# A nanobody against a helical face of a Pedobacter HPt domain

The target, an HPt domain-containing protein from Pedobacter, offers a largely helical surface on which nonpolar side chains lie among lysines and carboxylates. A binder must cover the oily parts while leaving the charged groups with partners or access to water. Here a 126-residue nanobody meets that problem one replacement at a time, each candidate being compared with the baseline, the best design so far. All structures and effects described are predictions, with no binding measurements behind them.

Target sequence: MEPYSYQTIDLSYLKELSMGDTGYELEMAEKFVELVSDEMIQLAAYLEGGDIEALKRLVHKMRSTIYLMGLRPKLIIAIEAIEYEKLAAEQLKFHVDAILTVCRKAKEEVLLFLDKTR

Starting nanobody: QVQLVESGGGLVQAGGSLRLSCAASGRTSDITIVGWFRQAPGKEREIVGAILWNSGSTYYADSVRGRVTISRDYAQNTVYLQMNSLKPEDTAVYYCAAAEELGLGLGLIPDEYDYWGQGTQVTVSS

The two are predicted to dock like this:
């Protein structure tokens, strides 16, 4: 067994989808890095600019990026709070920063996965 | 391994202020979030507030919102809890705690914390 024990990501879903196709795993992992990098930049920009409706739409779209690497358990509470709750600015910032923190750590772990698998 | 030491507790009159400190040592680069918790007699340990280690973003429980401020001194690896307008119901043992990862509760429940200080007593007299 060659599991890489990650603290943030969970590769179970990706491996189920790939069904042993290493090329598919690498392609989806590379896609995750690209998407999450763009989404992190957009999150920070929408928060700074106070564009709450764009922020809500973005976190909704991020669900698919997040589910791919098994991040749903860590992030769904923050995502739903941003989407559906009336948050004070301080609370909104905390939840967005929590998402950014998890996504940054996840990106680092996926890059490690890519380095080890190639 | 992270070690946490609280200080600054004591007796204070209602309406007063108190600043608690939490000095972190060891592998502090592994810390993602620091939380302040309290436990009053006969109650479960509850969140007071938290600070994300790198961003400095803070969360405060509704019961203390507007009366407390959490800050961090990056040079000394110390987190502070400034408490103002203290009430007798704030009487409790206050704990700082640190976690390496954010869990399902986003660092807002005690079970998600890896390291705990020994606690410091705060008593607010009427």
């Amino acid at each position: 067994m060659e599991p890489y024990s990650y603290q943030t990501i969970d590769l179970s879903y990706l491996k189920e989808l790939s069904m042993g196709d290493t090329g598919y795993e690498l392609e989806m992992a590379e896609k995750f890095v690209e998407l999450v990098s763009d989404e992190m930049i957009q999150l920070a920009a929408y928060l700074e600019g106070g564009d709450i409706e764009a922020l809500k739409r973005l976190v909704h779209k991020m669900r698919s990026t997040i589910y791919l690497m098994g991040l749903r358990p860590k992030l769904i509470i923050a995502i739903e709070a941003i989407e559906y709750e009336k948050l004070a600015a301080e609370q909104l910032k905390f939840h967005v920063d929590a998402i950014l923190t998890v996504c940054r750590k996840a990106k680092e772990e996926v890059l490690l996965f890519l380095d080890k698998t190639r | 391994q992270v070690q946490l030491v609280e200080s600054g507790g004591g007796l204070v009159q209602a309406g007063g202020s108190l600043r608690l400190s939490c000095a972190a040592s060891g592998r502090t680069s592994d810390i993602t979030i620091v939380g302040w918790f309290r436990q009053a007699p006969g109650k479960e340990r509850e969140i007071v507030g938290a600070i994300l280690w790198n961003s400095g973003s803070t969360y405060y429980a509704d019961s203390v919102r507007g009366r407390v401020t959490i800050s961090r001194d990056y040079a000394q690896n110390t987190v502070y809890l400034q408490m103002n307008s203290l009430k007798p119901e704030d009487t409790a043992v206050y704990y700082c705690a640190a976690a390496e990862e954010l869990g399902l509760g986003l660092g807002l429940i005690p079970d998600e914390y890896d390291y705990w200080g020994q606690g410091t007593q705060v008593t607010v007299s009427s």

Numbering runs sequentially along each chain, without an antibody numbering scheme. Every replacement is in the nanobody.

## 1. L104P

Leu104, in CDR3, rests against the target's Pro73. With proline here, the candidate is a better predicted binder and becomes the baseline. Pro104 only grazes target Pro73, Lys74 and Ile77. Nanobody Thr58 gains a hydrogen bond to target Glu90, while the backbone of nanobody Glu100 loses one to target Lys105. Proline restricts the backbone, so the benefit may lie in loop shape.

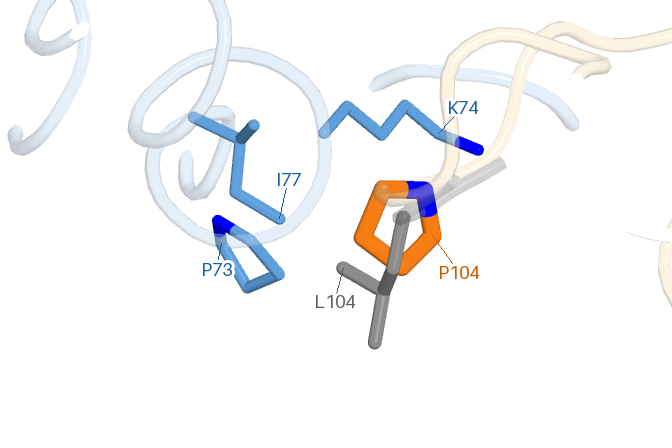
L104P near Pro73, Lys74 and Ile77, with the old side chain gray, the new one orange and target residues blue. Throughout, dashed lines are the polar contacts of just the one model drawn; the description keeps to bonds found in a majority of the models.

## 2. L102F

Leu102 of CDR3 lies against target Ala98, Thr101 and Val102, and its backbone hydrogen-bonds to target Lys74. Phenylalanine is predicted to be severely damaging. No reliable binding arrangement emerges, suggesting that a flat, rigid ring cannot occupy the space that branched leucine fills.

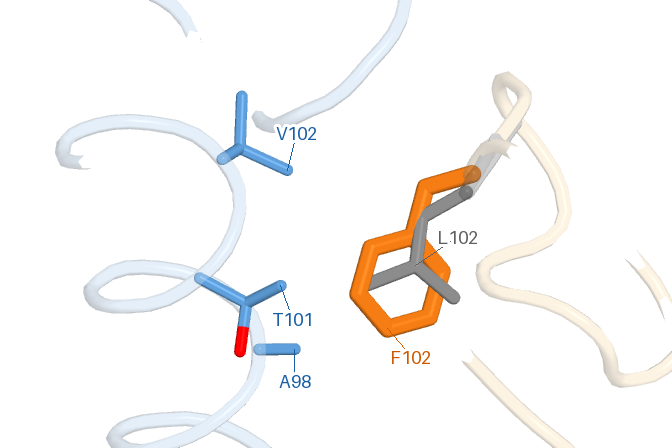
L102F beside target Ala98, Thr101 and Val102.

## 3. L108Q

Leu108, also in CDR3, brushes the target's Phe94. Its replacement by glutamine is computed to be favorable and is carried forward. Gln108 makes no lasting contact with the target. The Thr58 hydrogen bond disappears, and nanobody Leu102 loses its links to target Lys74 and Thr101. These changes do not explain the gain, though a polar amide may suit a largely exposed position.

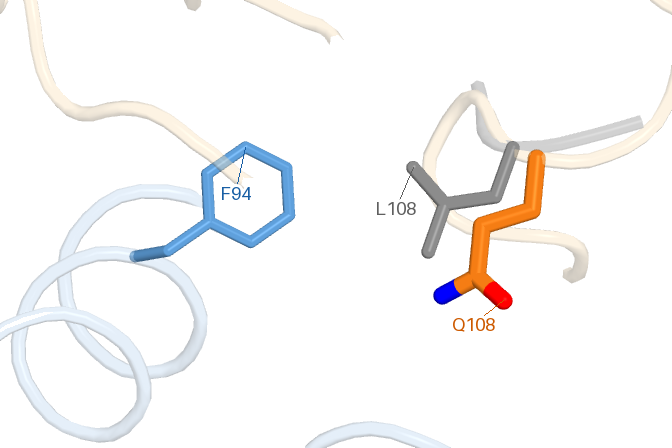
L108Q with target Phe94.

## 4. S55K

Ser55, in CDR2, sits against target Asp97 and hydrogen-bonds to it. The lysine candidate is a far poorer predicted binder, with no dependable placement on the target. Although its charge complements the aspartate, lysine is probably too long to replace a hydroxyl working at close range.

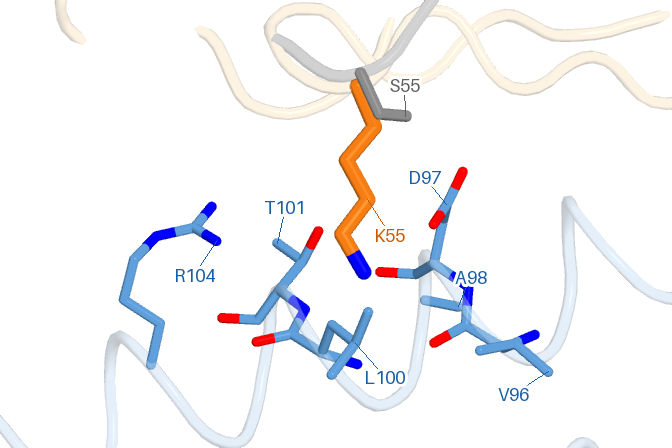
S55K, laid onto the earlier design's pose, near target Asp97, Leu100, Thr101 and Arg104.

## 5. P104Y

Pro104 skims target Pro73, Lys74 and Ile77. Substituting tyrosine gives a candidate that underperforms in silico. Tyr104 touches the same residues just as lightly, so the ring apparently adds bulk without useful burial.

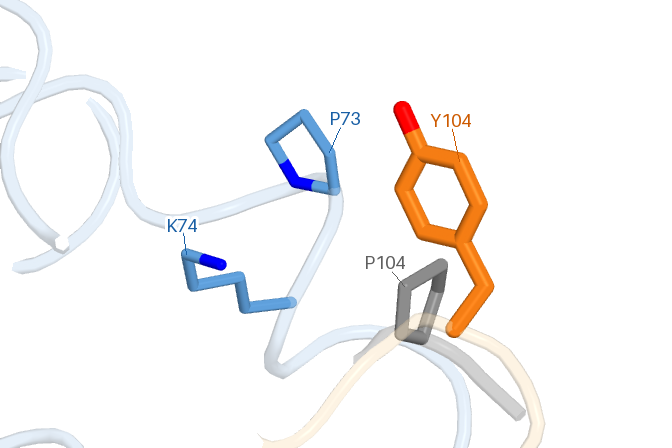
P104Y beside target Pro73 and Lys74.

## 6. L52Y

Leu52 of CDR2 nestles against target Phe94, Asp97 and Ala98. Tyrosine is computed to be strongly unfavorable. It keeps those neighbors and hydrogen-bonds to the Phe94 backbone, and nanobody Leu102 regains its bond to target Lys74. However, nanobody Ser55 no longer fits snugly against Asp97. The larger ring may disturb the seating of CDR2 more than new hydrogen bonds can repay.

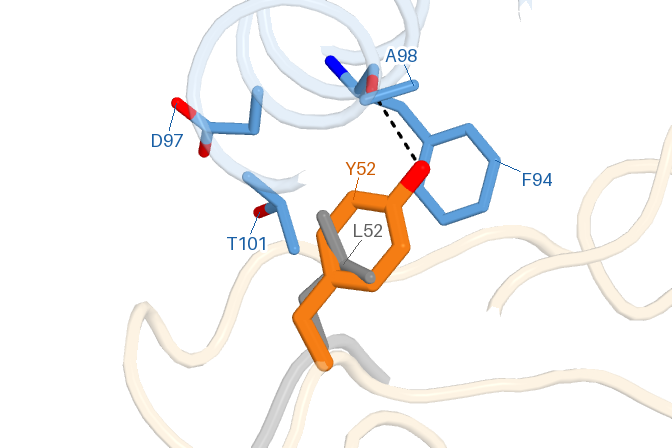
L52Y among target Phe94, Asp97, Ala98 and Thr101.

## 7. G105N

Gly105, in CDR3, has no persistent target contact. The asparagine candidate is superior by the score and takes over as the baseline. Asn105 reaches target Ile77 only faintly, too little to explain the result. Asparagine tolerates many of the turn conformations that glycine adopts while being less flexible, so it may steady the loop.

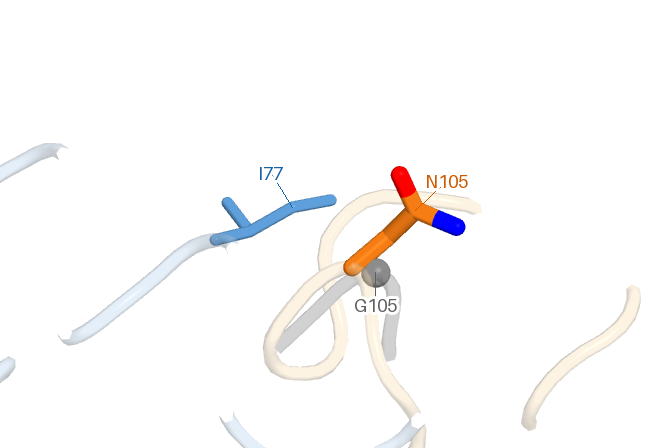
G105N next to target Ile77.

## 8. L52S

Serine now replaces Leu52, the side chain covering target Phe94, Asp97 and Ala98. This candidate underperforms badly in silico, and its position on the target is uncertain. A small hydroxyl probably leaves the nonpolar patch unfilled. Together with tyrosine, it suggests that the site needs a close match in size and shape.

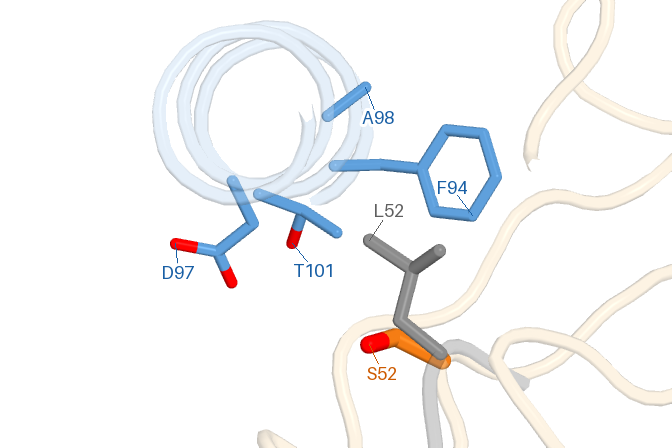
L52S with target Phe94, Asp97, Ala98 and Thr101.

## 9. P110A

Pro110 of CDR3 does not consistently reach the target. Alanine is predicted to be tolerated, with no real gain, and the baseline stands. Ala110 also stays clear of the target, and the loop seems not to need a proline here.

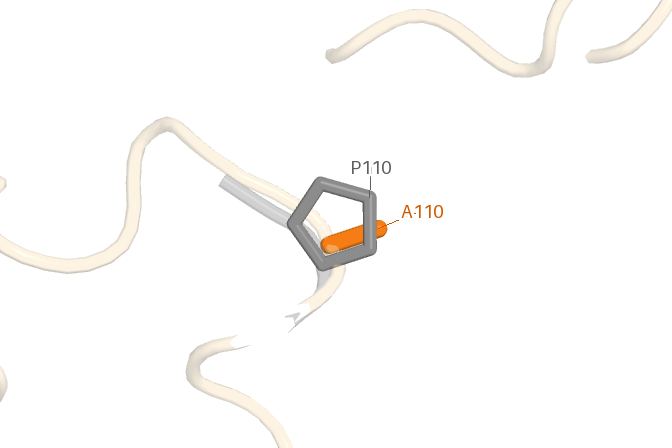
P110A, with no target residue close enough to be drawn.

## 10. Y59K

Tyr59, in CDR2, leans on target Phe94. The lysine candidate is about level by the score and is not adopted. Lys59 still meets Phe94, plausibly through its methylene chain, so an aromatic ring appears dispensable. Elsewhere, nanobody Leu106 gains contact with target Ile77, while framework Tyr60 parts from target Glu90.

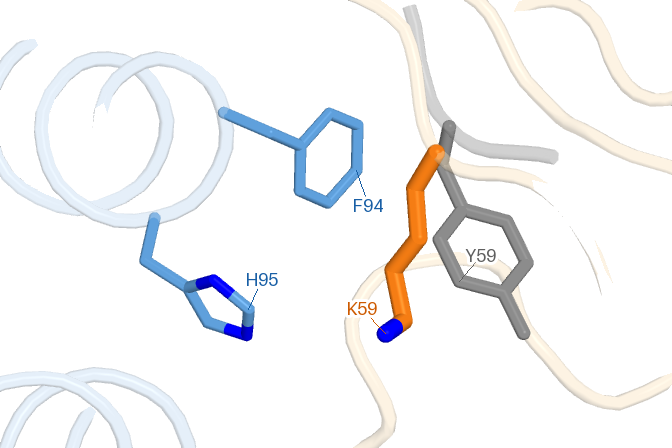
Y59K near target Phe94 and His95.

## 11. L106R

Leu106 of CDR3 rests on target Ala78. Arginine makes a poorer predicted binder. It spreads across target Ile77, Ala78 and His95 and hydrogen-bonds to the histidine. The cost of drawing a charged group out of water onto a mostly nonpolar patch may outweigh this wider contact.

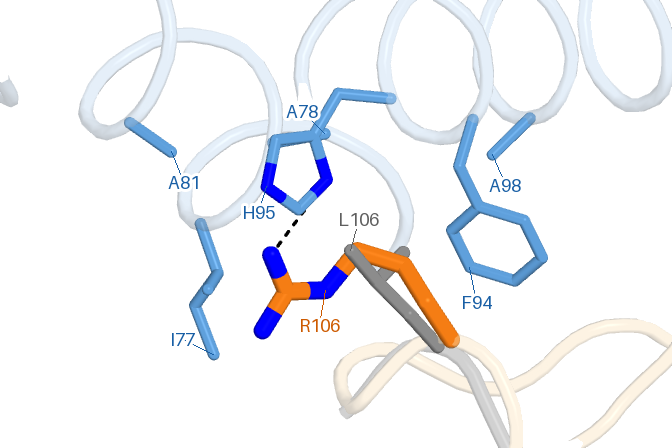
L106R among target Ile77, Ala78, Phe94 and His95.

## 12. T58R

Thr58, in CDR2, makes glancing contact with target Glu90 and Phe94. Arginine is computed to be neutral, so threonine stays. Arg58 remains equally peripheral and forms no salt bridge with Glu90. An opposite charge nearby seems to offer little without a geometry that pairs the groups.

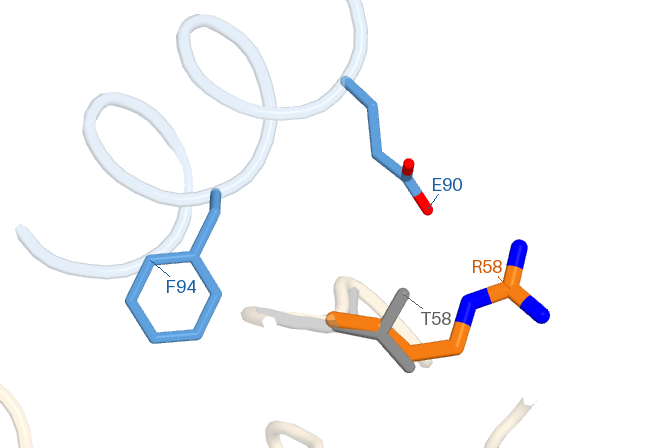
T58R near target Glu90 and Phe94.

## 13. P104R

Arginine is next in place of Pro104, which lightly touches target Pro73, Lys74 and Ile77. The candidate performs much like the baseline in silico, and proline is retained. Arg104 settles against Lys74 and Ile77, and nanobody Leu106 reaches target Phe94. The added contact may offset the loss of proline's restraint, a compensation that tyrosine does not provide.

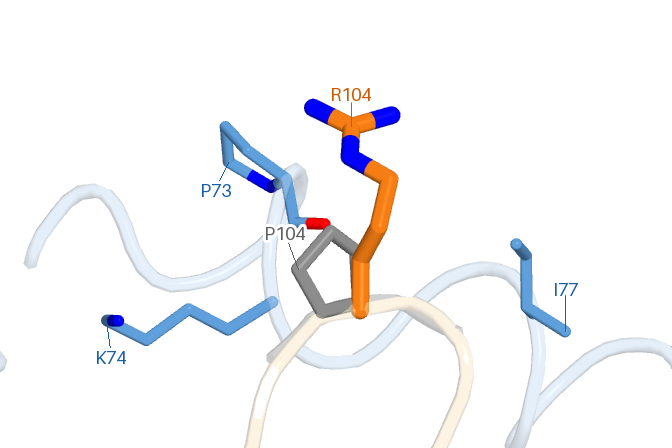
P104R beside target Pro73, Lys74 and Ile77.

## 14. L106A

Leu106, the partner of target Ala78, is shortened to alanine. The result is inferior by the score. Ala106 loses Ala78 and merely brushes target Phe94, while nanobody Ser55 loses its hydrogen bond to target Asp97. Nanobody Glu100 gains a backbone hydrogen bond to target Lys105, and Glu101 a salt bridge to target Lys74, but these apparently cannot make up for the lost contacts.

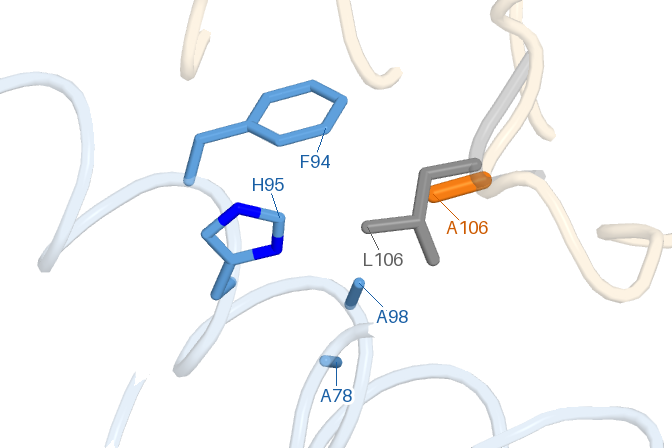
L106A with target Ala78, Phe94, His95 and Ala98.

## 15. L106G

Glycine removes the Leu106 side chain that lies against target Ala78 altogether. This is predicted to be highly damaging. Gly106 scarcely meets target Phe94, and nanobody Tyr60 loses contact with target Glu90. The decline from leucine through alanine to glycine suggests that nonpolar volume matters here, with extra backbone freedom perhaps adding to the penalty.

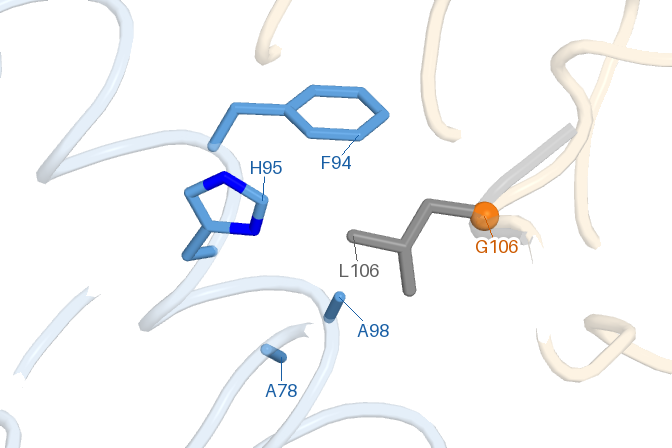
L106G with target Ala78, Phe94, His95 and Ala98.

## 16. L102W

In the current baseline, Leu102 contacts target Ala98 and Val102. Tryptophan is computed to be very unfavorable, and no trustworthy complex is obtained. As with phenylalanine, the likely cause is a ring too broad for the space against the helix.

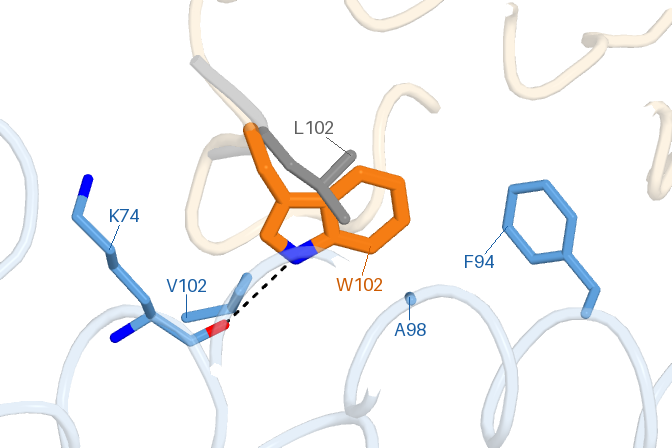
L102W near target Lys74, Phe94, Ala98 and Val102.

## 17. L52W

Tryptophan takes the place of Leu52 against target Phe94, Asp97 and Ala98. The candidate is far inferior by the score and lacks a well-defined binding mode. Indole is hydrophobic but probably overfills the site, consistent with the shape requirement inferred from tyrosine and serine.

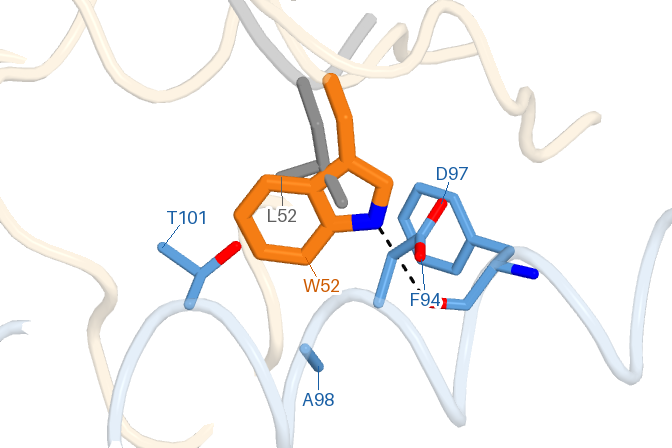
L52W among target Phe94, Asp97, Ala98 and Thr101.

## 18. S57D

Ser57 of CDR2 touches target Phe94 and hydrogen-bonds to target Asp97. Aspartate yields a much poorer predicted binder. Asp57 forms a salt bridge with target Lys93 but brings its negative charge close to Asp97. Nanobody Ser55 loses its hold on Asp97, and Tyr60 leaves target Glu90. Repulsion and the disrupted serine bonds probably dominate, despite new CDR3 contacts with target Lys74, Phe94 and Lys105.

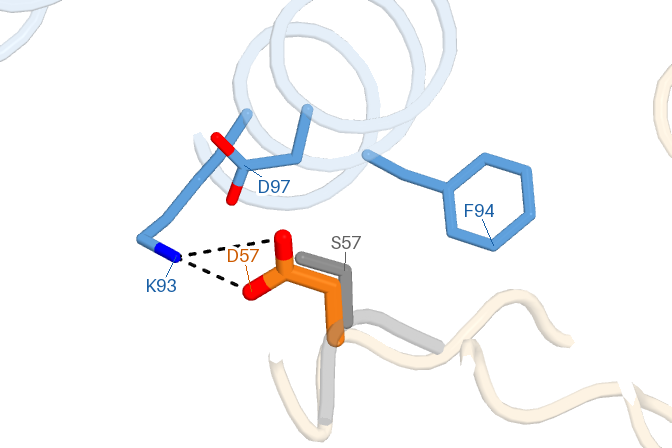
S57D beside target Lys93, Phe94 and Asp97.

## The final design

The best design overall carries L104P, G105N and L108Q. It greatly outperforms the starting nanobody in silico, and its interface is predicted with confidence. All three replacements lie in CDR3 and make little or no contact with the target, so they may act through the loop's conformation or solvation.

Final nanobody: QVQLVESGGGLVQAGGSLRLSCAASGRTSDITIVGWFRQAPGKEREIVGAILWNSGSTYYADSVRGRVTISRDYAQNTVYLQMNSLKPEDTAVYYCAAAEELGPNLGQIPDEYDYWGQGTQVTVSS

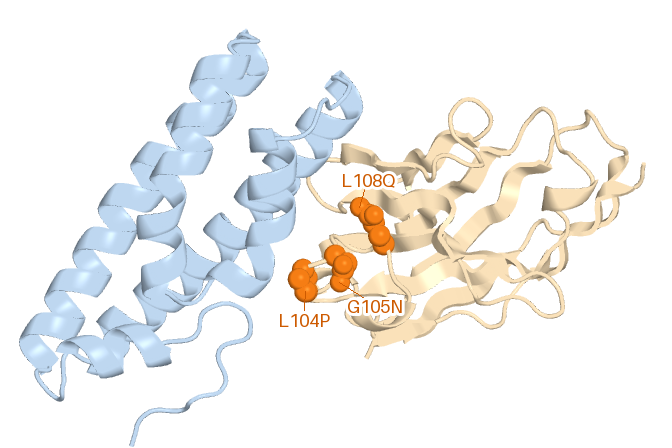
The final complex, with the target pale blue, the nanobody pale orange and side chains that differ from the start as orange spheres.

## What this target wants from a binder

The predictions favor medium-sized, branched, nonpolar side chains at the core: nanobody Leu52 against target Phe94, Asp97 and Ala98, Leu102 against Ala98 and Val102, and Leu106 against Ala78. They also favor small, neutral hydrogen-bond donors, Ser55 and Ser57, facing target Asp97. Nanobody Thr32, Tyr60 and Glu101 complete the modelled interface at target Lys105, Glu90 and Thr8 respectively, although their requirements are untested.

The computed results argue against aromatic rings at nanobody positions 52 and 102, small side chains at 52 and 106, arginine at 106, and lysine at 55 or aspartate at 57. Added hydrogen bonds or salt bridges do not rescue a poor predicted fit. Positions 58, 59 and 110 tolerate the replacements tried, while the predicted gains lie at the CDR3 margin, with proline at 104, asparagine at 105 and glutamine at 108.